# Building a minibinder against a 2'-5' RNA ligase family protein

## The starting design and how it sat

The target was a 2'-5' RNA ligase family protein from unclassified Colwellia, possibly one domain of a longer chain. Such proteins belong to a superfamily named for its paired histidine motifs.

Target sequence: MKLLAVIVEFNSTMKTNALEAWKRLKDKQSISFISDNSPCPHFMLLSGVSFDRLSQLRNILNELASEHPRCQIKGNGIGIFVRDTPVIHIRWNICPNITSLQQDILCQLCNEVDQNWVAKSSLAYKDSSYESLNVSLGLLSDLDFESYMHVESIAIYRIETGRPEKKLYEFMLNKLEQSS

The binder was a 73-residue minibinder.

Starting design: MKRKGYRKFAFVFMGKEYFIYWDKNNEEAKENLKKLMKQLKEAYKEEEKNGDDDDDDDDFFFFKIVFTFLLRR

Predicted complex (target, then binder):
């Protein structure tokens, strides 16, 4: 099944640190599902859009991105979702502009707003374990995930089981103001 | 953004604060939370092994974790 996601890619310090986290988890813990399957650290604004809607989604994002301002968001450290395996992730303090953009996209897709959406970026899942969680956290303990990051663009990724994620298109947000 | 059914608490490990999210309505999640708490307790003992107060650390660590859990629901 081919699906689409709307993505904010990492940049600057957050990208460097997330890539280093990927490397350490892979090299020291064999935790590599994410780093093997994604081209860039990122977080999703939404996902699960059918690939058949690619042209519609491109048109929506082309229009909405030009109307939504660039802004800053701040990393808020590390969280852990308690699943069958622990999901180690970066937490984000997002700005209202990002929330508004997500809601506008969902509205134009005629999709329901996901009340359970949380701004997060996974560093480990599927191949992480509770038995080595403390070692994994130790490996990340000197990396800074509390820096600011500019959100200047959004992208469409293809998501398909059994294949790496692929960036298809990128849209620049409006330069009118910098939020922070 | 708030997620229905999820609980949150914070703990400190190696000088950093971490947040744990678990689904109170999922029994498998409750078991996994117990595994996580056990790992955190063992990691805290390793971190504190160089101190003279090793015999007090288990009770203090449990109290801090439980107290943080109750306050940060």
């Amino acid at each position: 099944m081919k699906l689409l996601a709307v993505i904010v890619e990492f940049n600057s310090t957050m990208k460097t640190n997330a890539l280093e986290a990927w490397k350490r988890l892979k090299d020291k813990q064999s935790i590599s599902f994410i780093s093997d399957n994604s081209p860039c650290p990122h977080f999703m604004l939404l996902s699960g859009v059918s690939f058949d809607r690619l042209s519609q989604l491109r048109n929506i994002l082309n229009e909405l991105a030009s109307e939504h301002p660039r802004c800053q968001i701040k990393g808020n450290g590390i969280g852990i979702f308690v699943r069958d395996t622990p999901v180690i992730h970066i937490r984000w303090n997002i700005c209202p502009n990002i929330t508004s953009l997500q809601q506008d996209i969902l509205c134009q897709l005629c999709n329901e707003v996901d009340q359970n959406w949380v701004a997060k970026s996974s560093l480990a899942y599927k191949d992480s374990s509770y038995e080595s969680l403390n070692v994994s956290l130790g490996l990340l303990s000197d990396l800074d995930f509390e820096s600011y990051m500019h959100v200047e663009s959004i992208a469409i990724y293809r998501i398909e089981t059994g294949r790496p994620e692929k960036k298809l298109y990128e849209f620049m947000l409006n330069k009118l103001e910098q939020s922070s | 953004m708030k997620r229905k059914g999820y609980r949150k608490f914070a703990f400190v490990f190696m000088g950093k604060e971490y947040f744990i999210y678990w689904d109170k309505n999922n029994e498998e999640a409750k078991e996994n939370l117990k595994k996580l708490m056990k790992q955190l307790k063992e990691a805290y003992k390793e971190e504190e092994k160089n101190g003279d107060d090793d015999d007090d650390d288990d009770d203090f660590f449990f109290f801090k974790i439980v107290f943080t859990f109750l306050l940060r629901r």

Structures and binding outcomes alike are predictions computed from modeled complexes of target and binder; nothing here was measured.

In the starting model, the binder laid its second strand along a strand of the target. The backbones of binder Phe19 and Tyr21 hydrogen-bonded with those of target Ile78, Ile80 and Val82. Binder Ile20 and Trp22 packed on Ile80 and Val82, while binder Tyr21 packed on target Phe81, His89 and Arg91 and hydrogen-bonded to Arg91. At one edge, the side chain of binder Lys16 hydrogen-bonded to the target backbone at Ser141 and Leu143. The binder's first helix covered target Tyr130, with Leu36 also reaching Leu133. The N-terminal loop was mixed: binder Tyr6 packed on Phe81 and hydrogen-bonded to Arg83, but binder Arg3 sat near Arg83 and binder Lys8 near Arg91, like charges facing each other.

## Step 1: M14G

Binder Met14, in the loop between the first two strands, made only light contact with target Gly138 and Ser141. With glycine there, the design was a poorer predicted binder, and the incumbent stayed. The model no longer settled on a reliable placement, so new contacts could not be read. Glycine has no side chain and loosens a loop, which may have cost more than the faint contacts suggest.

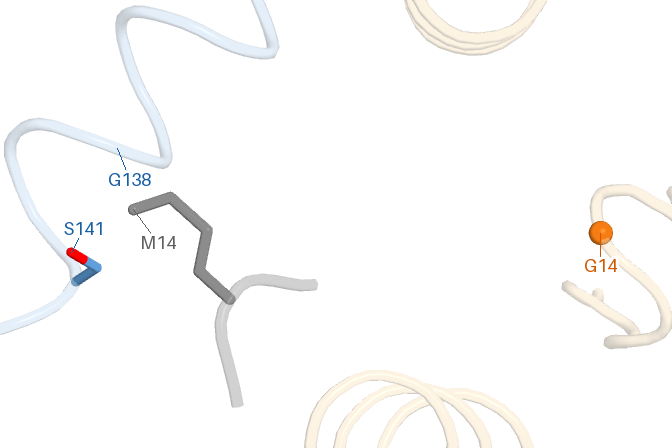
Close-up of M14G laid onto the earlier pose, with the old side chain in gray, the new one in orange and target residues Gly138 and Ser141 in blue. Only one of the repeated predictions is pictured each time, with dashes for its possible hydrogen bonds; a bond that most other predictions lack is treated as absent in the text.

## Step 2: F19Y/Q39L

Binder Phe19, on the second strand, packed on target Arg91 while its backbone paired with Ile78 and Ile80. Binder Gln39, on the helix, packed on target Tyr130 and Glu131. The double substitution was predicted to bind about as well as the incumbent, which was kept. Tyr19 repeated every contact of Phe19, and Leu39 kept Tyr130 but lost Glu131. The unchanged strand pairing probably explains why so little moved.

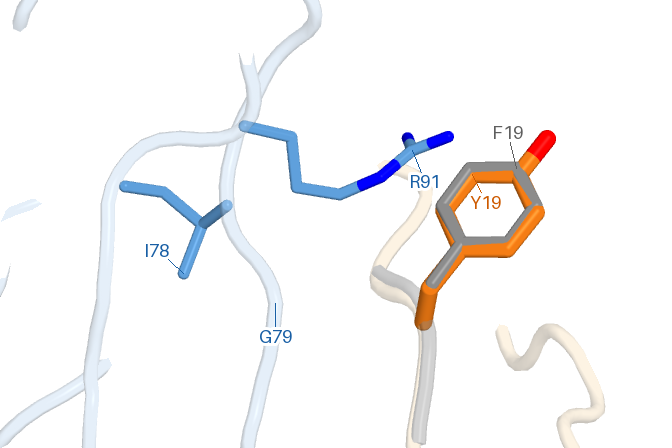
Close-up of F19Y, with target residues Ile78, Gly79 and Arg91.

## Step 3: K2Q/A29V

Binder Lys2, in the N-terminal loop, brushed target Asn116, and binder Ala29, on the helix, grazed target Val82. This pair left predicted binding essentially unchanged, and neither substitution was carried forward. Gln2 held no steady contact. Val29 did pack on Val82, as a larger greasy side chain might, but binder Tyr6 lost its hydrogen bond to target Arg83. The gain and loss may have offset each other.

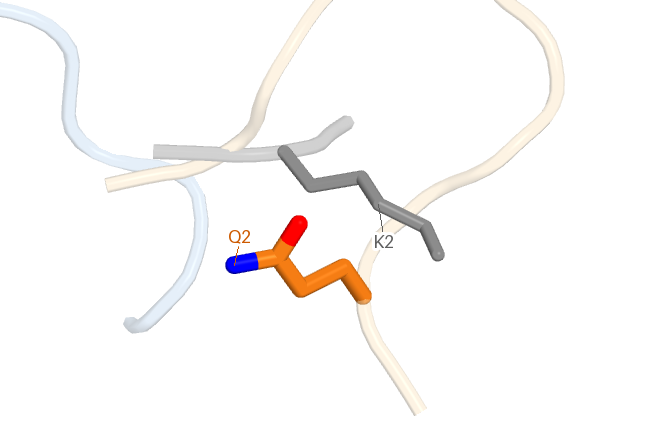
Close-up of K2Q, with the old binder laid onto the new pose and no target residue near enough to draw.

## Step 4: A29K

The same helix position, still alanine in the incumbent and just touching target Val82, now received lysine. The substitution was predicted to impair binding and was dropped. No dependable pose emerged. A long, charged side chain is likely a poor match for a spot facing a valine.

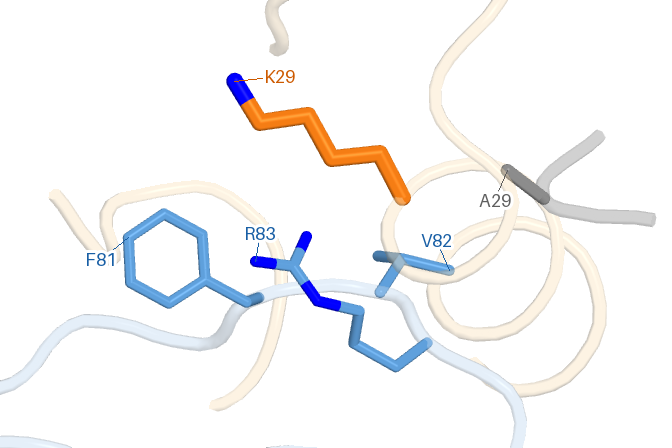
Close-up of A29K laid onto the earlier pose, with target residues Phe81, Val82 and Arg83.

## Step 5: W22M

Binder Trp22, near the end of the second strand, packed its broad ring system on target Val82. Methionine in its place made a poorer predicted binder, so tryptophan remained. The model again gave no trustworthy placement. Methionine offers a narrower, non-aromatic surface, which probably covers the valine less well.

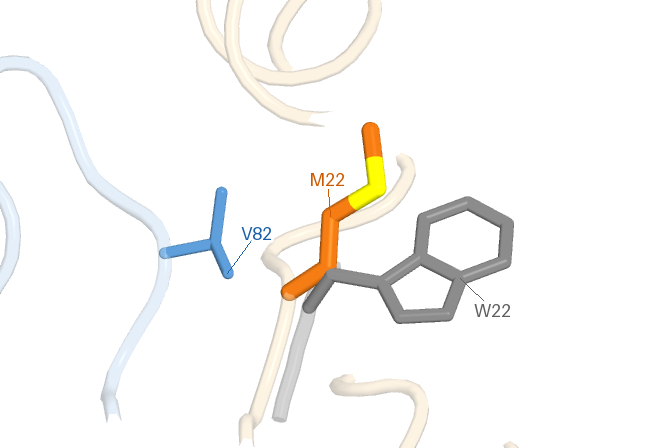
Close-up of W22M, with target residue Val82.

## Step 6: R3Y

Binder Arg3, in the N-terminal loop, lay close to target Arg83, with two positive charges near each other. Replacing it with tyrosine was predicted to improve binding, and R3Y entered the incumbent. Tyr3 packed on target Phe81 and Val118 and hydrogen-bonded to His89. The likely reason is that a charge clash gave way to an aromatic ring that could also form a polar contact.

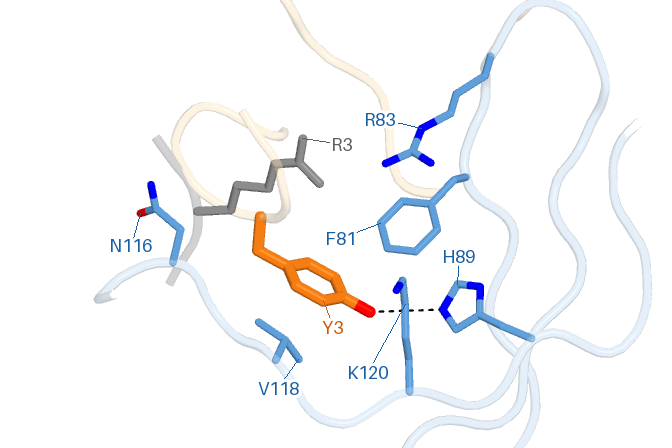
Close-up of R3Y, with target residues Phe81, Arg83, His89, Asn116, Val118 and Lys120.

## Step 7: F13Y/F19M

Binder Phe13, on the first strand, packed on target Asn134 and Leu137; binder Phe19 again paired with Ile78 and Ile80 and packed on Arg91. Together the two substitutions came out level with the incumbent in predicted binding, and neither was kept. Tyr13 added a side-chain hydrogen bond to the backbone of target Asn134, and Met19 preserved all of Phe19's contacts. Binder Met1 also came to pack on target Arg83, while binder Lys8 moved out of range of Arg91. Why these apparent gains brought no benefit is not clear from the contacts.

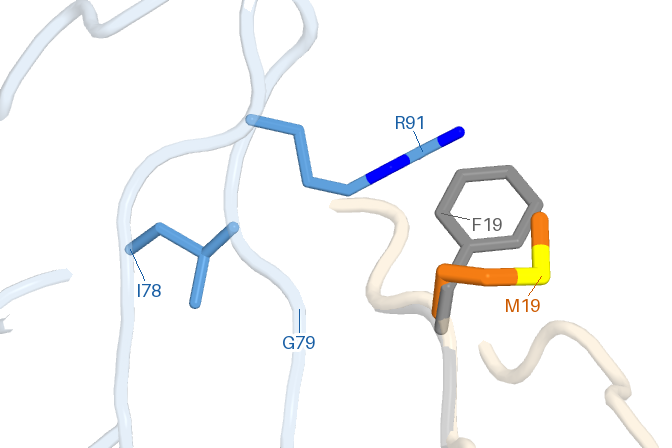
Close-up of F19M, with target residues Ile78, Gly79 and Arg91.

## Step 8: Y6I

Binder Tyr6, in the N-terminal loop, packed on target Phe81 and hydrogen-bonded to Arg83. Isoleucine here was predicted to impair binding, and tyrosine stayed. The pose could not be relied on. Isoleucine is greasy but has neither an aromatic ring nor a hydroxyl, so it probably could not replace both interactions.

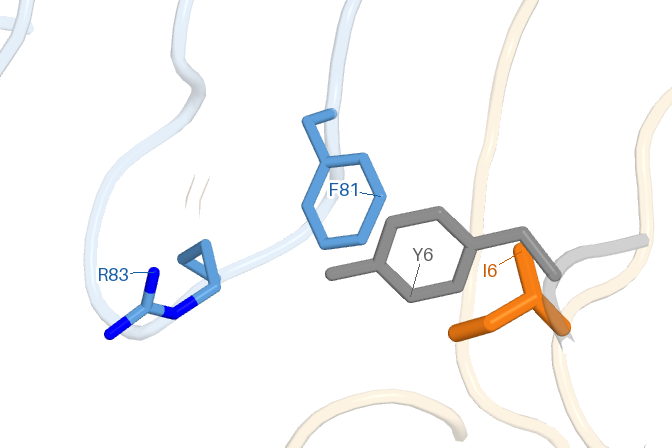
Close-up of Y6I, with target residues Phe81 and Arg83.

## Step 9: K16Y

Binder Lys16, at the start of the second strand, hydrogen-bonded through its side chain to the target backbone at Ser141 and Leu143, and packed on Ser141. The tyrosine variant was a poorer predicted binder and was set aside. Its placement was uncertain too. Lysine's positive charge probably suits this loop, which includes target Asp142 and Asp144, better than a bulky neutral ring.

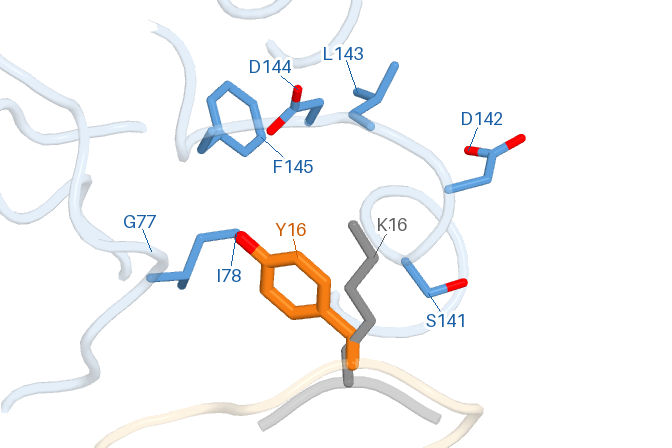
Close-up of K16Y, with target residues Gly77, Ile78, Ser141, Asp142, Leu143, Asp144 and Phe145.

## Step 10: M1E/K35E

Binder Met1 had no steady contact, while binder Lys35, on the helix, packed on target Tyr130. Putting glutamate at both positions was predicted to impair binding, and the incumbent held. Glu1 still touched nothing consistently and Glu35 still packed on Tyr130, but binder Tyr3 lost its hydrogen bond to target His89. That loss may have contributed; the blame cannot be divided between the two substitutions.

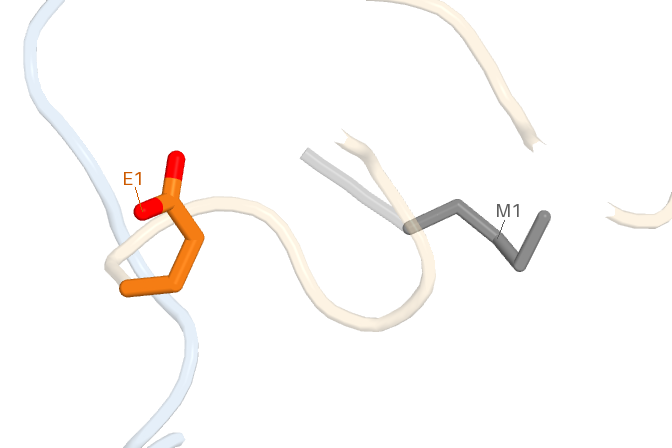
Close-up of M1E, with the old binder laid onto the new pose and no target residue near enough to draw.

## Step 11: K8E/Q39F

Binder Lys8, on the first strand, sat near the like charge of target Arg91, and binder Gln39 packed on target Glu131. The pair made a better predicted binder, and both substitutions joined R3Y in the incumbent. Glu8 only grazed Arg91, while Phe39 packed on target Leu133, Asn134 and Leu137. Binder Asn32 gained packing on Arg83, though Lys16 lost its hydrogen bond to the backbone of Ser141 and Leu36 lost Leu133. Relief of the charge repulsion and a larger greasy surface on the helix are both plausible causes, but they were not separated.

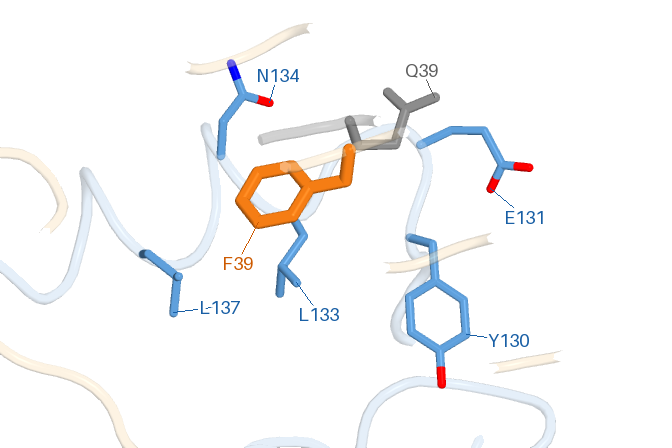
Close-up of Q39F, with target residues Tyr130, Glu131, Leu133, Asn134 and Leu137.

## Step 12: F19Y

Binder Phe19 still packed on target Arg91, its backbone paired with Ile78 and Ile80. Tyrosine alone at this position made no real difference to predicted binding, and phenylalanine was retained. Every listed contact was the same. The added hydroxyl apparently found no useful partner.

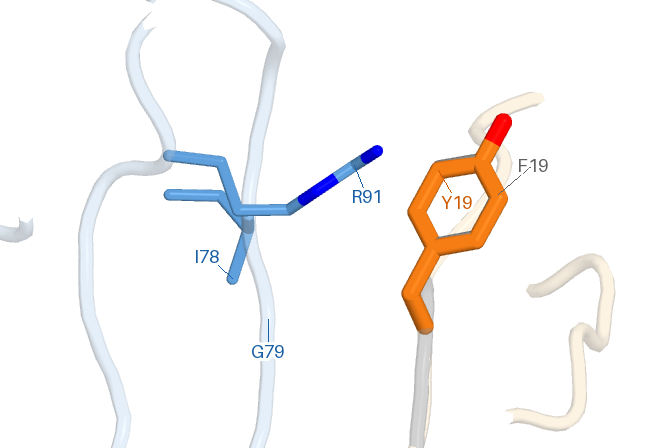
Close-up of F19Y, with target residues Ile78, Gly79 and Arg91.

## Step 13: I20W

Binder Ile20, in the middle of the second strand, packed on target Ile80. Tryptophan there gave a poorer predicted binder, and isoleucine stayed. The binder took up a different pose in which Trp20 had no steady contact with the target. The much larger side chain probably did not fit the space isoleucine had filled.

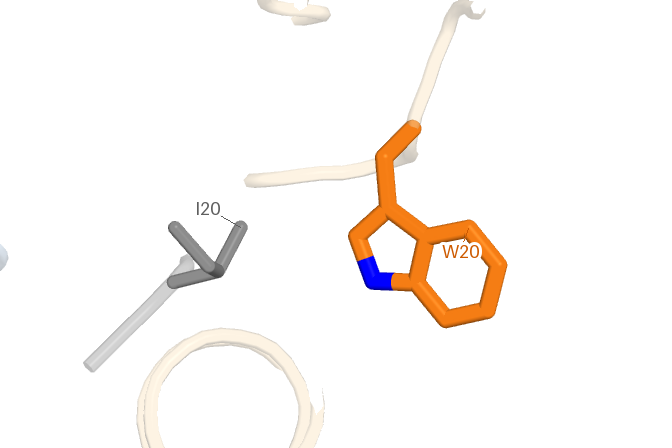
Close-up of I20W, with the old binder laid onto the new pose and no target residue near enough to draw.

## Step 14: A29S

Binder Ala29 still only skimmed target Val82. Serine was predicted to improve binding and was carried forward with R3Y, K8E and Q39F. The Ser29 side chain hydrogen-bonded to the backbone of Val82, a likely reason for the gain: it is small and polar, where valine had offered only packing and lysine was long and charged. Elsewhere, binder Met14 packed on Gly138 and Leu36 regained Leu133. Phe39 exchanged Leu133 and Asn134 for Tyr130, and Asn32 lost its packing on Arg83.

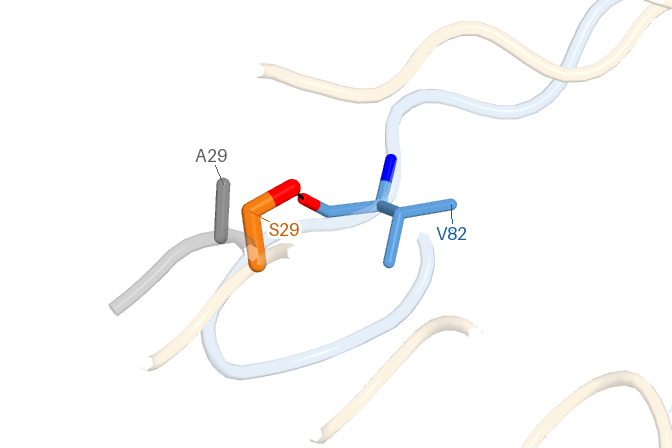
Close-up of A29S, with target residue Val82.

## Step 15: W22M

Binder Trp22 continued to pack on target Val82 in the updated incumbent. Methionine was again predicted to impair binding, and tryptophan was kept. This time the contacts could be read: Met22 hardly met Val82, Ile20 lost its packing on Ile80, and Tyr18 lost its side-chain hydrogen bond to the backbone of Leu137. Binder Phe11 and Asn32 picked up Ile80 and Arg83, evidently too little to compensate. The smaller, non-aromatic side chain again seems the simplest explanation.

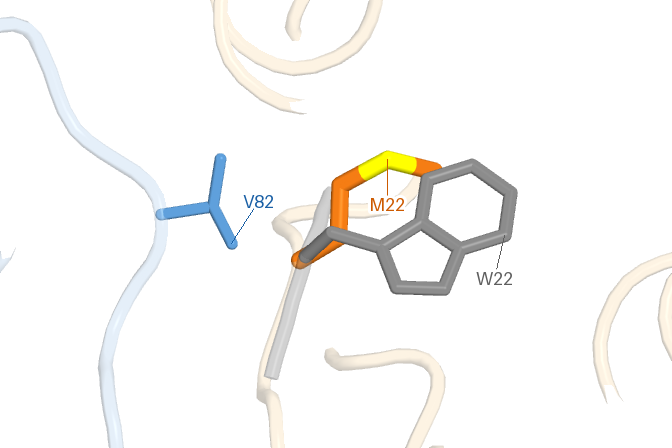
Close-up of W22M, with target residue Val82.

## Step 16: Y3F

Binder Tyr3 packed on target Phe81 and Val118 and hydrogen-bonded to His89. Phenylalanine, which differs only by lacking the hydroxyl, was a poorer predicted binder, so tyrosine remained. Phe3 kept both packing contacts and added Lys120, but the hydrogen bond to His89 was gone. Its loss is the probable cause.

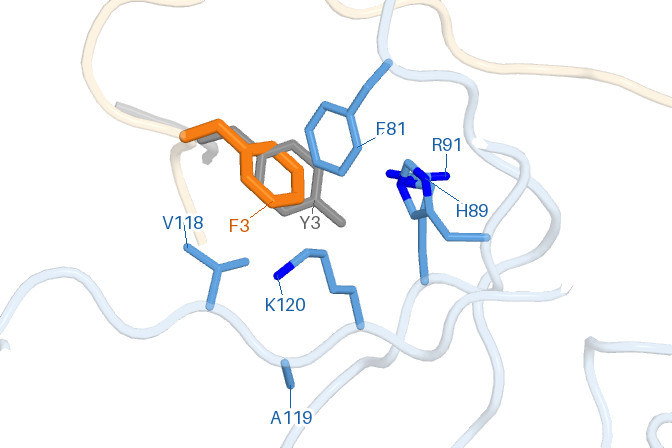
Close-up of Y3F, with target residues Phe81, His89, Arg91, Val118, Ala119 and Lys120.

## Step 17: M1S

Binder Met1, at the very start of the chain, had no steady contact with the target. Serine there made a better predicted binder and was added to the incumbent. Ser1 touched nothing either; the visible change was next door, where binder Lys2 packed on target Arg91 and Val118 and hydrogen-bonded through its side chain to the backbone of Trp92. Those contacts may account for the gain, but they do not show how serine brought them about.

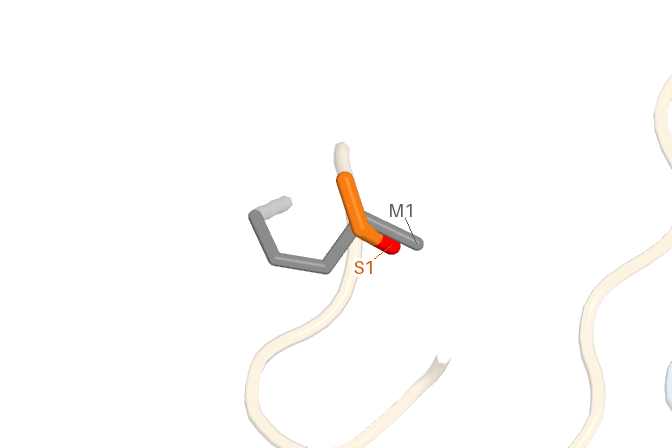
Close-up of M1S, with no target residue near enough to draw.

## The final design

The overall best was the design carrying R3Y, K8E, Q39F, A29S and M1S. It was a far better predicted binder than the starting design, with a confidently modeled interface.

Final design: SKYKGYREFAFVFMGKEYFIYWDKNNEESKENLKKLMKFLKEAYKEEEKNGDDDDDDDDFFFFKIVFTFLLRR

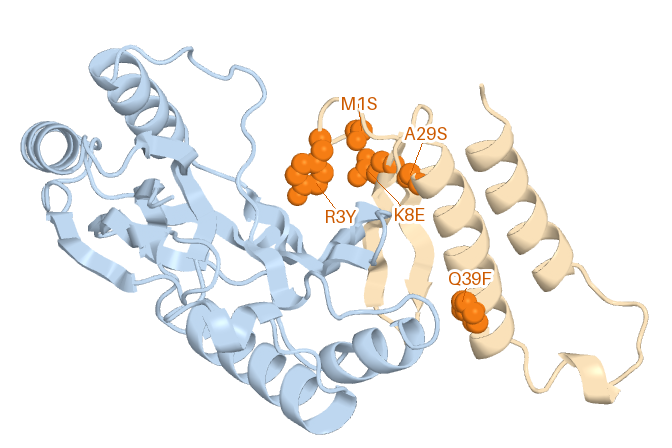
The whole final complex, with the target in pale blue, the binder in pale orange and the side chains that differ from the start as orange spheres.

## What this target wants from a binder

The predictions favor a strand paired with target residues 78 to 82, carrying side chains matched to each spot. Binder position 20 wants a compact greasy residue against Ile80: isoleucine worked, tryptophan did not. Position 22 wants tryptophan's broad surface on Val82, since methionine fell short twice. Position 19 is tolerant: phenylalanine, tyrosine and, alongside F13Y, methionine all kept the backbone pairing and performed alike.

In the N-terminal loop, tyrosines that combine packing with hydrogen bonding are favored. Tyr3 serves Phe81, Val118 and His89, and Tyr6 serves Phe81 and Arg83. Losing the hydroxyl at position 3, or replacing the tyrosine at position 6 with isoleucine, was predicted to hurt. Arginines 83 and 91 argue against crowding in more positive charge, although K8E was seen only together with Q39F, and Lys2 found useful contacts beside Arg91 in the final model.

Near target Ser141 and Leu143, lysine at position 16 is preferred to tyrosine. On the helix, position 29 favors a small polar serine that can reach the backbone of Val82, and disfavors lysine. Phenylalanine at position 39 is promising, with its share of the credit unresolved. Glutamates at positions 1 and 35 together are best avoided, as is glycine at position 14. Finally, the gain from M1S is a reminder that a residue without contacts of its own can still matter to the predicted interface.